Student: The target is a bacterial DUF2249 domain-containing protein, or possibly one domain of it: MSDSENLDVRQLVPMQRHSTIFSTWQGLAPGKSFVLINDHDPKPLYYQFDAEHTGKFTWDYLESGPETWRVRIGKTANA

The starting binder is a nanobody: QVQLQESGGGLVQAGGSLRLSCAASGRNFRISEMGWFRQAPGKEREFVAAVYSIGGFTYNADSVKGRFTISRDNAKNTVSLQMNSLKPEDTAVYYCAATAADDDTLRYELYWGQGTQVTVSS

Predicted structure:
Amino acid sequence: MSDSENLDVRQLVPMQRHSTIFSTWQGLAPGKSFVLINDHDPKPLYYQFDAEHTGKFTWDYLESGPETWRVRIGKTANA
Amino acid sequence: QVQLQESGGGLVQAGGSLRLSCAASGRNFRISEMGWFRQAPGKEREFVAAVYSIGGFTYNADSVKGRFTISRDNAKNTVSLQMNSLKPEDTAVYYCAATAADDDTLRYELYWGQGTQVTVSS
């Protein structure tokens, strides 16, 4: 299985990270996902997704710090 | 679309304080986070501080921790930056920034204000 869909935002300035992440998610085909790689817990982003895209996204922590955080963020198949 | 208007810049002696403010305006928009960047002559624009709309979590660049405090009034879509213990190295144009989207599209983009000059004299 190819999983070449990593989005590493650690080199982006902080306020550019959320817009980049949202844009990447909006461009996903239904049922697809990418792995966010961040240097801190992206929990505030989860709250924004939950408020604005309830039931249309998936969120699975793959690595929970302390230095590297990895979250698989997906778009549901019928979203 | 979102427009950002800064205020509060000026000239201050080292060790002094300033409070910057920024108001977001427009129709049919929402904001994910607001914050501040700065750019000194001959240097790249650098991040200063930001605050999220949901949860109110704030974060700051290391260079200003303990001296600058960001706060936000969600009801008015405004953000303020309290700058204490100012140093000549803080001299820069300070830019308000917001990550905002049109309510209809929810496509977030980064918006910038026009900048306000802060000059700290020794």
């Amino acid at each position: 299985m190819s999983d070449s869909e990593n989005l590493d935002v650690r080199q982006l300035v902080p306020m550019q990270r959320h817009s980049t992440i949202f844009s990447t998610w909006q461009g996903l085909a239904p049922g697809k996902s990418f792995v966010l790689i961040n240097d801190h817990d992206p929990k505030p982003l989860y709250y924004q997704f939950d408020a604005e895209h309830t039931g249309k996204f998936t969120w699975d922590y793959l690595e929970s710090g302390p230095e590297t955080w990895r979250v698989r963020i997906g778009k549901t198949a019928n979203a | 679309q979102v427009q950002l208007q800064e205020s509060g810049g000026g000239l201050v002696q080292a060790g002094g304080s300033l409070r910057l403010s920024c108001a977001a305006s427009g129709r049919n928009f929402r904001i994910s986070e607001m914050g501040w960047f700065r750019q000194a002559p001959g240097k790249e624009r650098e991040f200063v501080a930001a605050v999220y709309s949901i949860g109110g979590f704030t974060y700051n660049a290391d260079s200003v921790k303990g001296r600058f405090t960001i706060s936000r009034d969600n009801a008015k879509n405004t953000v303020s930056l309290q700058m204490n213990s100012l140093k000549p190295e803080d001299t820069a144009v300070y830019y308000c920034a917001a990550t905002a989207a049109d309510d209809d599209t929810l496509r977030y983009e980064l918006y910038w204000g026009q900048g306000t000059q802060v000059t700290v004299s020794s």

Where do they meet?

Tutor: On a mostly helical surface of the target, with Pro14, Met15, His18, Ser19 and Phe22 along one stretch and Pro44, Tyr47, Gln48 and Glu52 along another. Numbering runs sequentially along each chain, without an antibody scheme. Every structure and effect on binding here is computed, not measured. Each mutant is compared with the parent, meaning the best binder so far.

Student: In the binder's CDR3, Thr99 hydrogen-bonds to the backbone of target Met15. What does Thr99 to Leu do?

Tutor: Predicted binding is essentially unchanged, so the parent stays. Leucine rests against target His18 and Ser19, and that packing may just offset the lost hydrogen bond.

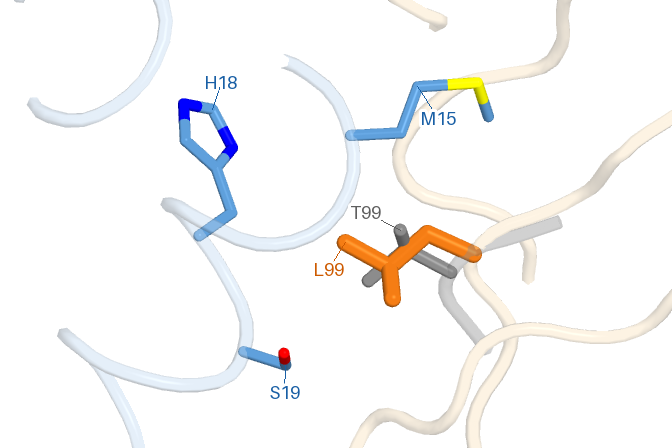
Thr99 to Leu beside target Met15, His18 and Ser19, with the old side chain gray, the new one orange and target residues blue. Each close-up shows one of several predicted models, with close polar atoms joined by dashes; only those that persist from model to model count as bonds in the text.

Student: What about Gly35 to Tyr in CDR1 together with Arg107 to Asn in CDR3? The old residues only graze target Met15 and Gln26, respectively.

Tutor: The pair is predicted to weaken binding greatly, and the complex cannot be modelled reliably. A tyrosine may not fit where glycine sits, but neither edit can be blamed alone.

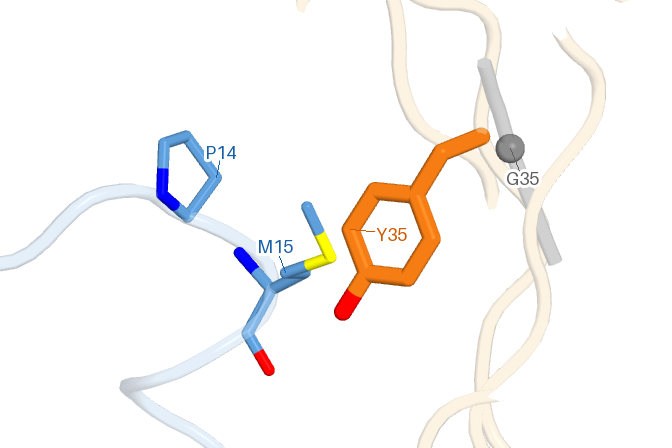
Gly35 to Tyr, with target Pro14 and Met15.

Student: Phe57 in CDR2 lies against target Pro44. How does Phe57 to Pro fare?

Tutor: Predicted binding is reduced. The proline still meets Pro44, but binder Ile54 loses its contact with target Tyr47. Proline removes the aromatic surface and restricts the backbone, which may shift the loop.

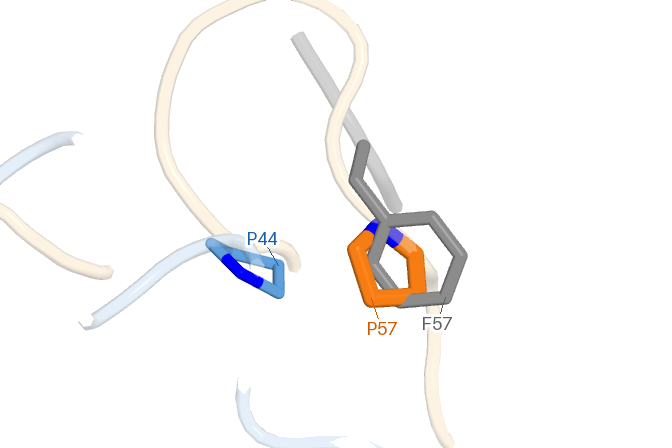
Phe57 to Pro, with target Pro44.

Student: Tyr108 in CDR3 touches target Ser19, Phe22 and Glu52, and hydrogen-bonds to Gln48 and Glu52. What happens with Tyr108 to Arg?

Tutor: It is predicted to weaken binding. Arginine keeps the Ser19 and Phe22 contacts and forms a salt bridge with Glu52, but the Gln48 bond goes, and binder Arg30 and Leu106 lose their interactions with Glu52. The new bridge probably just replaces that of Arg30, at the cost of a useful ring.

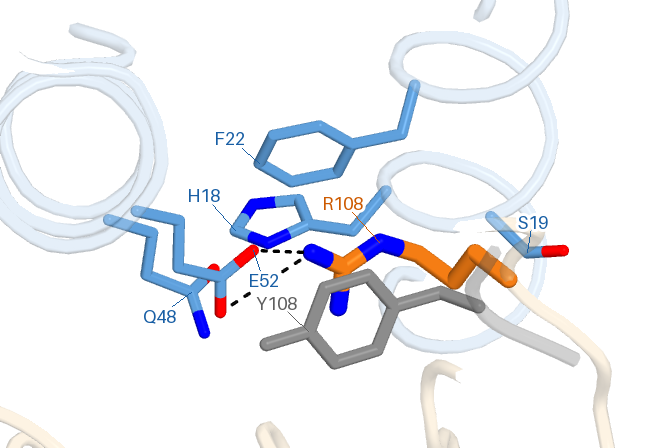
Tyr108 to Arg, with target His18, Ser19, Phe22, Gln48 and Glu52.

Student: Ser32 in CDR1 only brushes target His18, Phe22 and Gln48. And Ser32 to Ile?

Tutor: Predicted binding stays about level, and the edit is not kept. Isoleucine contacts target Phe22, Gln48 and Glu52, and Gln48 gains hydrogen bonds from binder positions 32, 53 and 54. However, CDR3 loses its bonds to target Met15 and Gln26, so the changes may cancel.

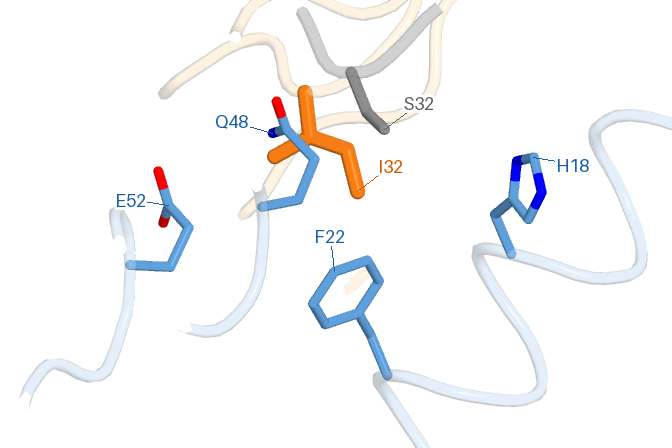
Ser32 to Ile, with target His18, Phe22, Gln48 and Glu52.

Student: Tyr52 in CDR2 sits against target His18 and Pro44, hydrogen-bonding to the histidine. What does Tyr52 to Met do?

Tutor: It is predicted to strengthen binding, and this mutant becomes the parent. Methionine lies against target His18 and Gln48. Binder Glu33 now contacts His18, Ser32 hydrogen-bonds to target Glu52, and Arg30 trades its salt bridge there for simple packing. Binder Thr99 loses its bond to target Met15. A flexible, slimmer side chain may let the neighbouring loops settle more comfortably.

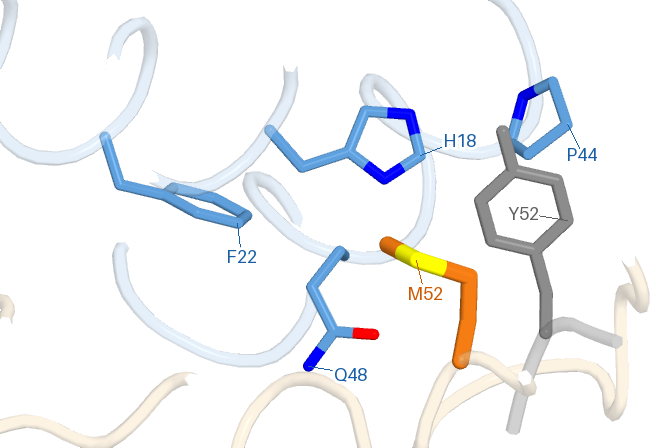
Tyr52 to Met, with target His18, Phe22, Pro44 and Gln48.

Student: In this parent, Tyr59 of CDR2 covers target Pro14 and His18. What about Tyr59 to Asn?

Tutor: Predicted binding drops. Asparagine hardly reaches Pro14, and binder Glu33 also stops packing against His18. The short polar side chain probably leaves bare a surface that suits the ring.

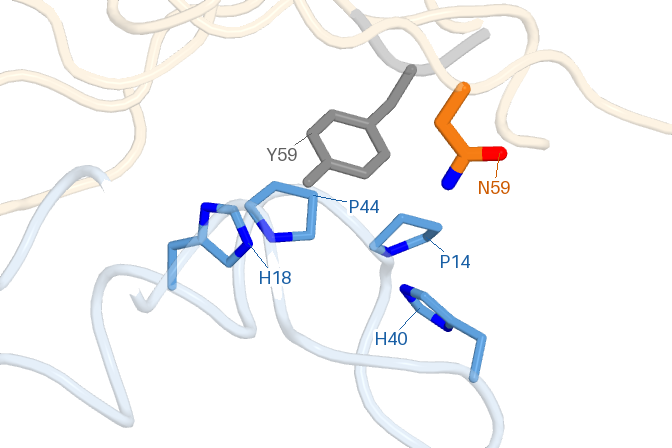
Tyr59 to Asn, with target Pro14, His18, His40 and Pro44.

Student: Glu109 in CDR3 makes only glancing contact with target Ser19. How does Glu109 to Lys turn out?

Tutor: The charge reversal is predicted to weaken binding. Lysine finds no lasting partner on the target. A longer-range electrostatic effect is possible, but the contacts do not explain the result.

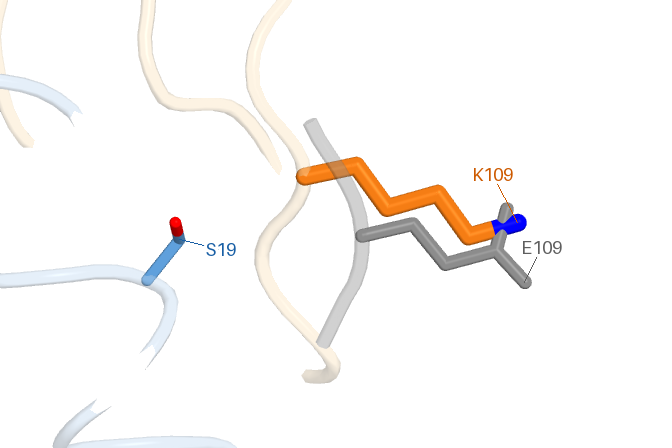
Glu109 to Lys, with target Ser19.

Student: Ile31 in CDR1 just skims target Glu52. What follows from Ile31 to Met?

Tutor: Predicted binding is reduced. Methionine makes no consistent target contact, while binder Ser32 switches its hydrogen bond from target Glu52 to Gln48 and binder Arg30 regains its salt bridge. The branched isoleucine may help shape CDR1.

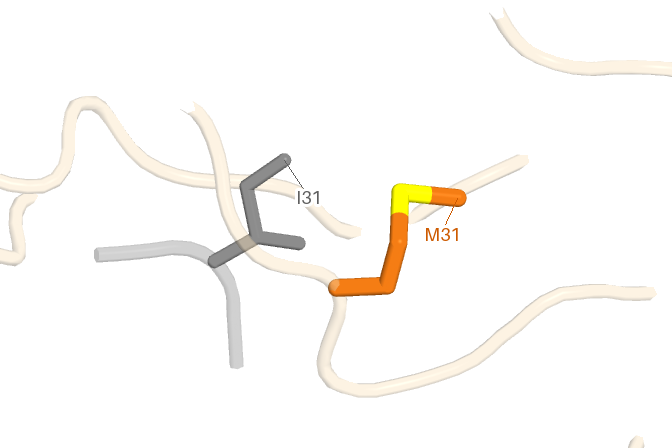
Ile31 to Met, with no target residue near enough to draw.

Student: Ser53 in CDR2 hydrogen-bonds to target Gln48. What about Ser53 to Thr?

Tutor: That edit is predicted to weaken binding. Threonine retains a hydroxyl yet scarcely meets Gln48, and the bond from binder Ser32 to target Glu52 also disappears. The added methyl group may turn the hydroxyl away from its partner.

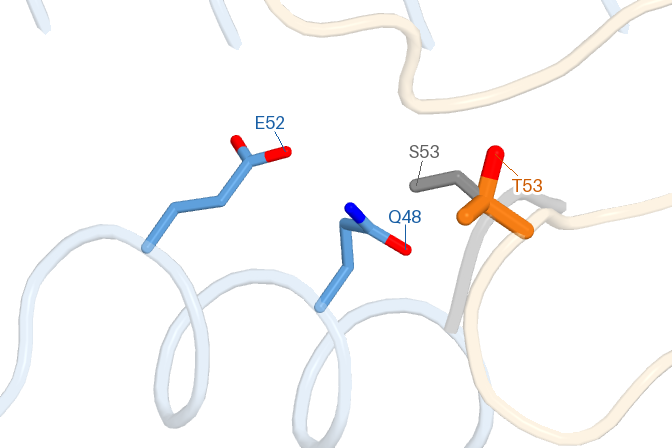
Ser53 to Thr, with target Gln48 and Glu52.

Student: Binder Phe57 now rests on both Pro44 and Tyr47 of the target. What does Phe57 to Lys do?

Tutor: Predicted binding falls sharply. Lysine leaves both for target Asp39, and binder Ser32, Glu33 and Met52 lose interactions with target Glu52, His18 and Gln48, respectively. A charged chain probably suits the two target rings poorly, and the scattered losses suggest that the whole binder shifts.

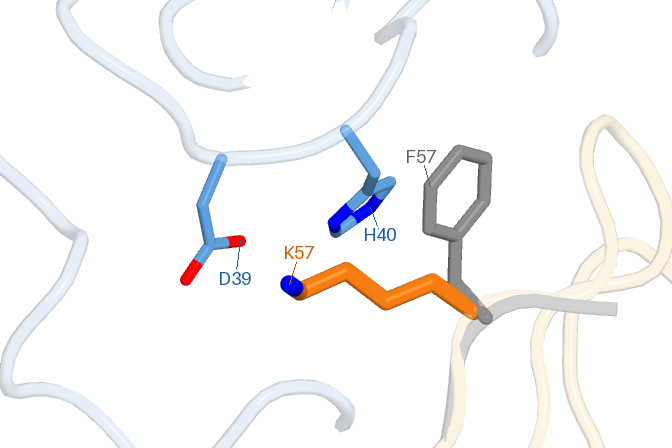
Phe57 to Lys, with the old binder laid onto the new pose beside target Asp39 and His40.

Student: In CDR2, Ile54 contacts target Tyr47, Gln48 and Ala51, with a backbone hydrogen bond to Gln48, while Tyr59 covers target Pro14 and His18. What if Ile54 to Tyr comes with Tyr59 to Val?

Tutor: Together they are predicted to weaken binding. Tyr54 keeps the same neighbours and bonds to target Glu52, but lacks the backbone bond, and Val59 only grazes Pro14. Losing the ring at 59 is a plausible cause, as with asparagine, though this mutant cannot separate the edits.

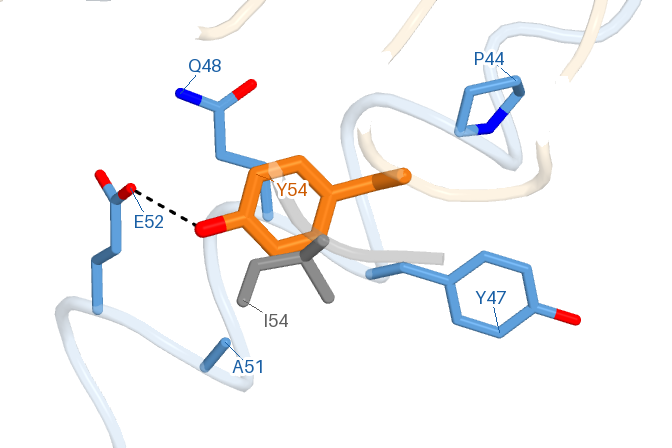
Ile54 to Tyr, with target Pro44, Tyr47, Gln48, Ala51 and Glu52.

Student: With Met52 in place, binder Thr99 simply touches target Ser19. What does Thr99 to Leu do in this parent?

Tutor: Predicted binding is improved, and the edit is carried forward. Leucine spans target His18, Ser19 and Phe22. Binder Leu110 also reaches Ser19, while Met52 comes off His18. The same edit is neutral in the starting binder, perhaps because there it costs a hydrogen bond that this parent already lacks. An edit's value can depend on its neighbours.

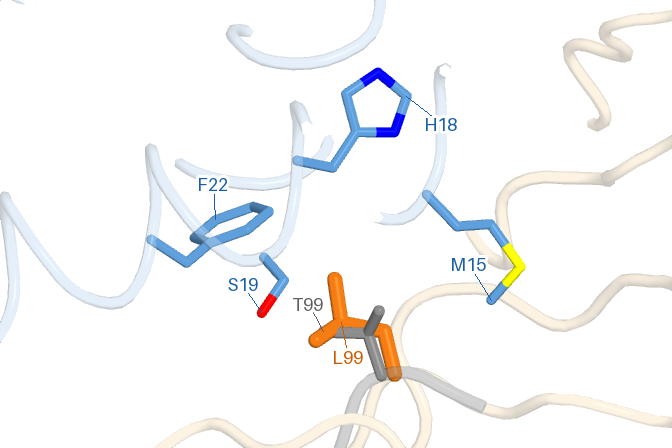
Thr99 to Leu, with target Met15, His18, Ser19 and Phe22.

Student: And Phe57 to Met, where the binder's ring still meets target Pro44 and Tyr47?

Tutor: This mutant has reduced predicted binding. Methionine holds on to Pro44 but not Tyr47, and binder Ser32 loses its contacts with target Gln48 and Glu52. Taken with proline and lysine, this suggests that the position needs a broad aromatic face as well as hydrophobicity.

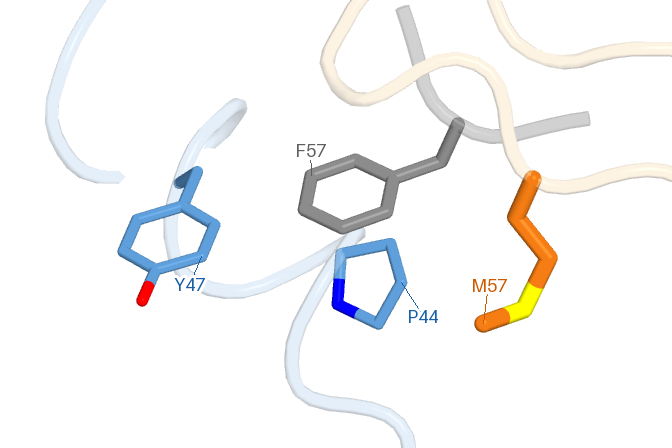
Phe57 to Met, with target Pro44 and Tyr47.

Student: Arg30 in CDR1 leans on target Glu52. How does Arg30 to Tyr compare?

Tutor: It is predicted to weaken binding. Tyrosine keeps that contact and adds a hydrogen bond to target Gln48, so the contacts do not account for the decline. Losing a positive charge near the glutamate may matter.

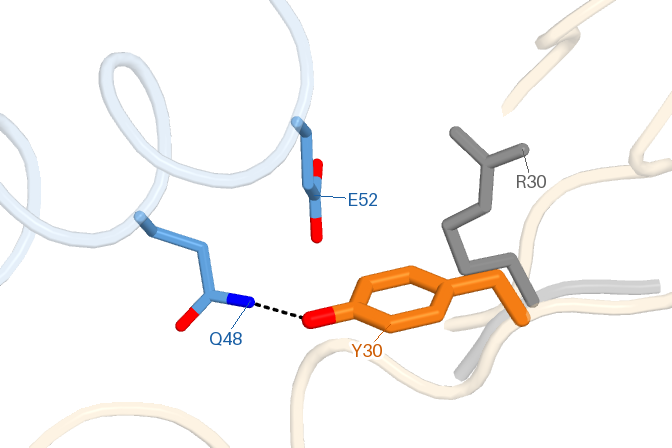
Arg30 to Tyr, with target Gln48 and Glu52.

Student: In CDR3, Leu106 touches target His53, and Leu110 touches target Met15, Gln16 and Ser19. What about Leu106 to Gly with Leu110 to Ile?

Tutor: The pair is predicted to strengthen binding, giving a new parent. Gly106 only brushes target Gln26, Ile110 keeps Met15 and Ser19, and binder Leu99 loses target Phe22. These sparser contacts do not explain the gain. Glycine might relax the loop, or isoleucine might fit better, but neither can take the credit alone.

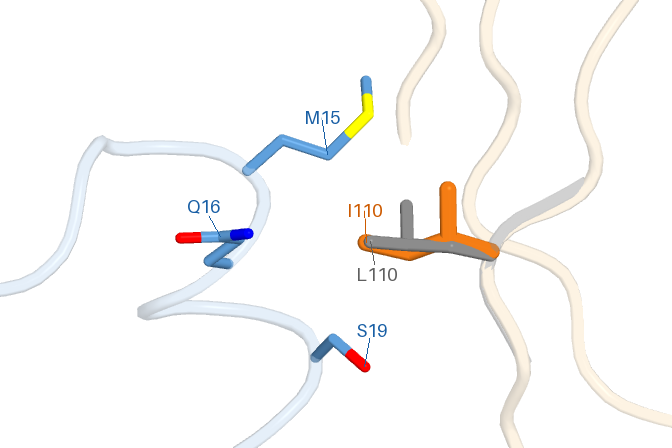
Leu110 to Ile, with target Met15, Gln16 and Ser19.

Student: Binder Ser32 now touches target Gln48 and hydrogen-bonds to Glu52. What does Ser32 to His do?

Tutor: Predicted binding is reduced. Histidine keeps both interactions and adds packing against target Phe22 and Glu52, but binder Tyr108 loses its bond to Glu52. The two rings may compete for that spot. As with isoleucine here, local gains come with losses in CDR3.

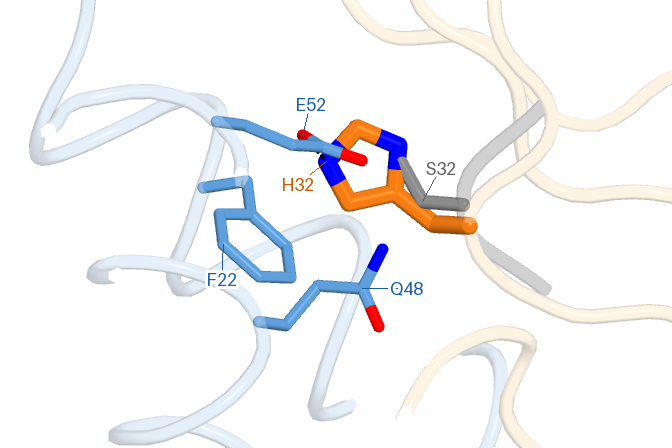
Ser32 to His, with target Phe22, Gln48 and Glu52.

Student: Arg107 in CDR3 has no stable contact with the target. And Arg107 to Lys?

Tutor: Predicted binding hardly moves, so arginine stays. Lysine finds no partner either and carries the same charge, which probably makes the two interchangeable here.

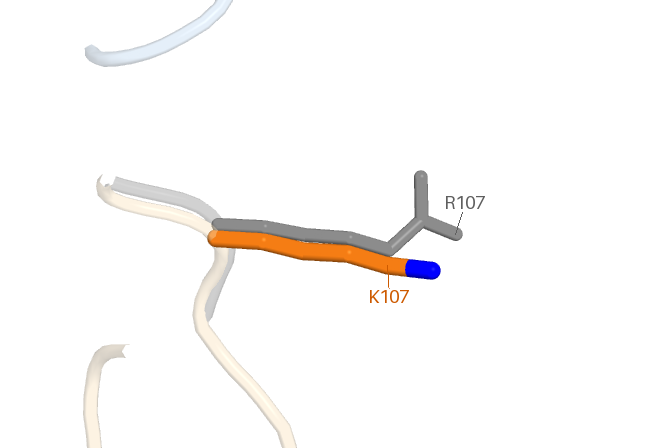
Arg107 to Lys, with no target residue near enough to draw.

Student: Binder Gly106 just skims target Gln26. What happens with Gly106 to Asn?

Tutor: Predicted binding is about the same, and glycine stays. Asparagine only grazes target Gln26 and His53, while binder Arg30 regains its salt bridge with target Glu52 to no evident benefit. Neither residue at 106 seems to contribute much directly.

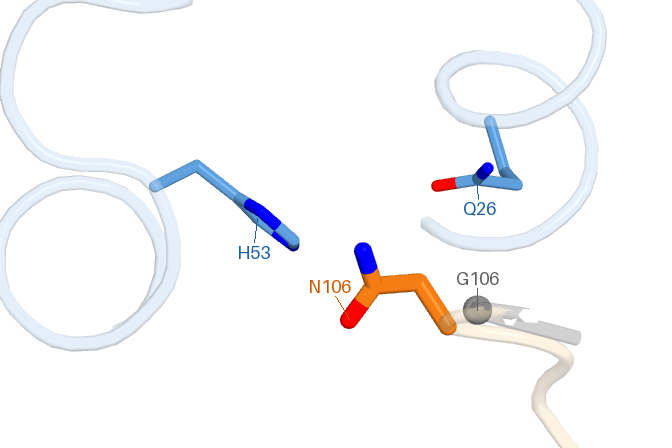
Gly106 to Asn, with target Gln26 and His53.

Student: Which design is best overall?

Tutor: The one carrying Tyr52 to Met, Thr99 to Leu, Leu106 to Gly and Leu110 to Ile. Its predicted binding is greatly improved over the start, and its interface is modelled with confidence: QVQLQESGGGLVQAGGSLRLSCAASGRNFRISEMGWFRQAPGKEREFVAAVMSIGGFTYNADSVKGRFTISRDNAKNTVSLQMNSLKPEDTAVYYCAALAADDDTGRYEIYWGQGTQVTVSS

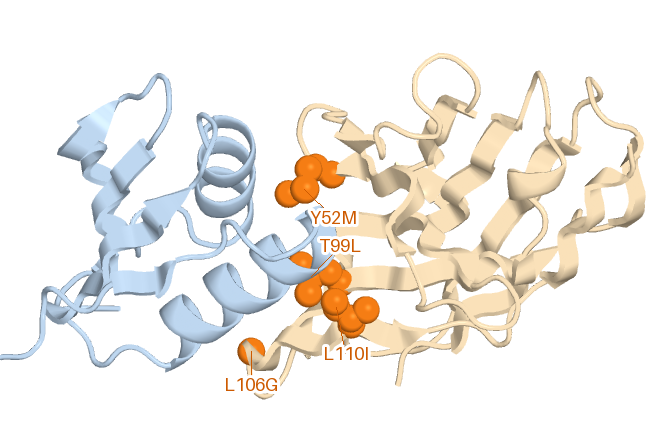
The final complex, with the target pale blue, the binder pale orange and the side chains that differ from the start as orange spheres.

Student: So what does this target want from a binder?

Tutor: The predictions favor nonpolar cover around target Val13, Pro14 and Met15, supplied by the binder's framework Phe37 and Phe47 with Ala97 and Ile110 of CDR3. They favor aromatic rings at binder 57, against target Pro44 and Tyr47, at 59, against Pro14 and His18, and at 108, against Phe22 with hydrogen bonds to Glu52 and His53. Between these, they prefer flexible Met52 combined with Leu99 in the binder, while its Ile54 covers target Tyr47, Gln48 and Ala51.

For the polar contacts, they favor keeping the binder's small Ser53 and Ser32, which bond to target Gln48 and Glu52, alongside binder Glu33, which bonds to target His18. They argue against removing the rings at binder 57, 59 or 108, especially for lysine at 57, and give no reason to enlarge either serine. Binder Arg30, Ile31 and Glu109 appear worth keeping despite their sparse contacts, and bulk at 35 is suspect, though never tried alone. Above all, the predictions favor side chains that fit with their neighbours over those that merely add contacts.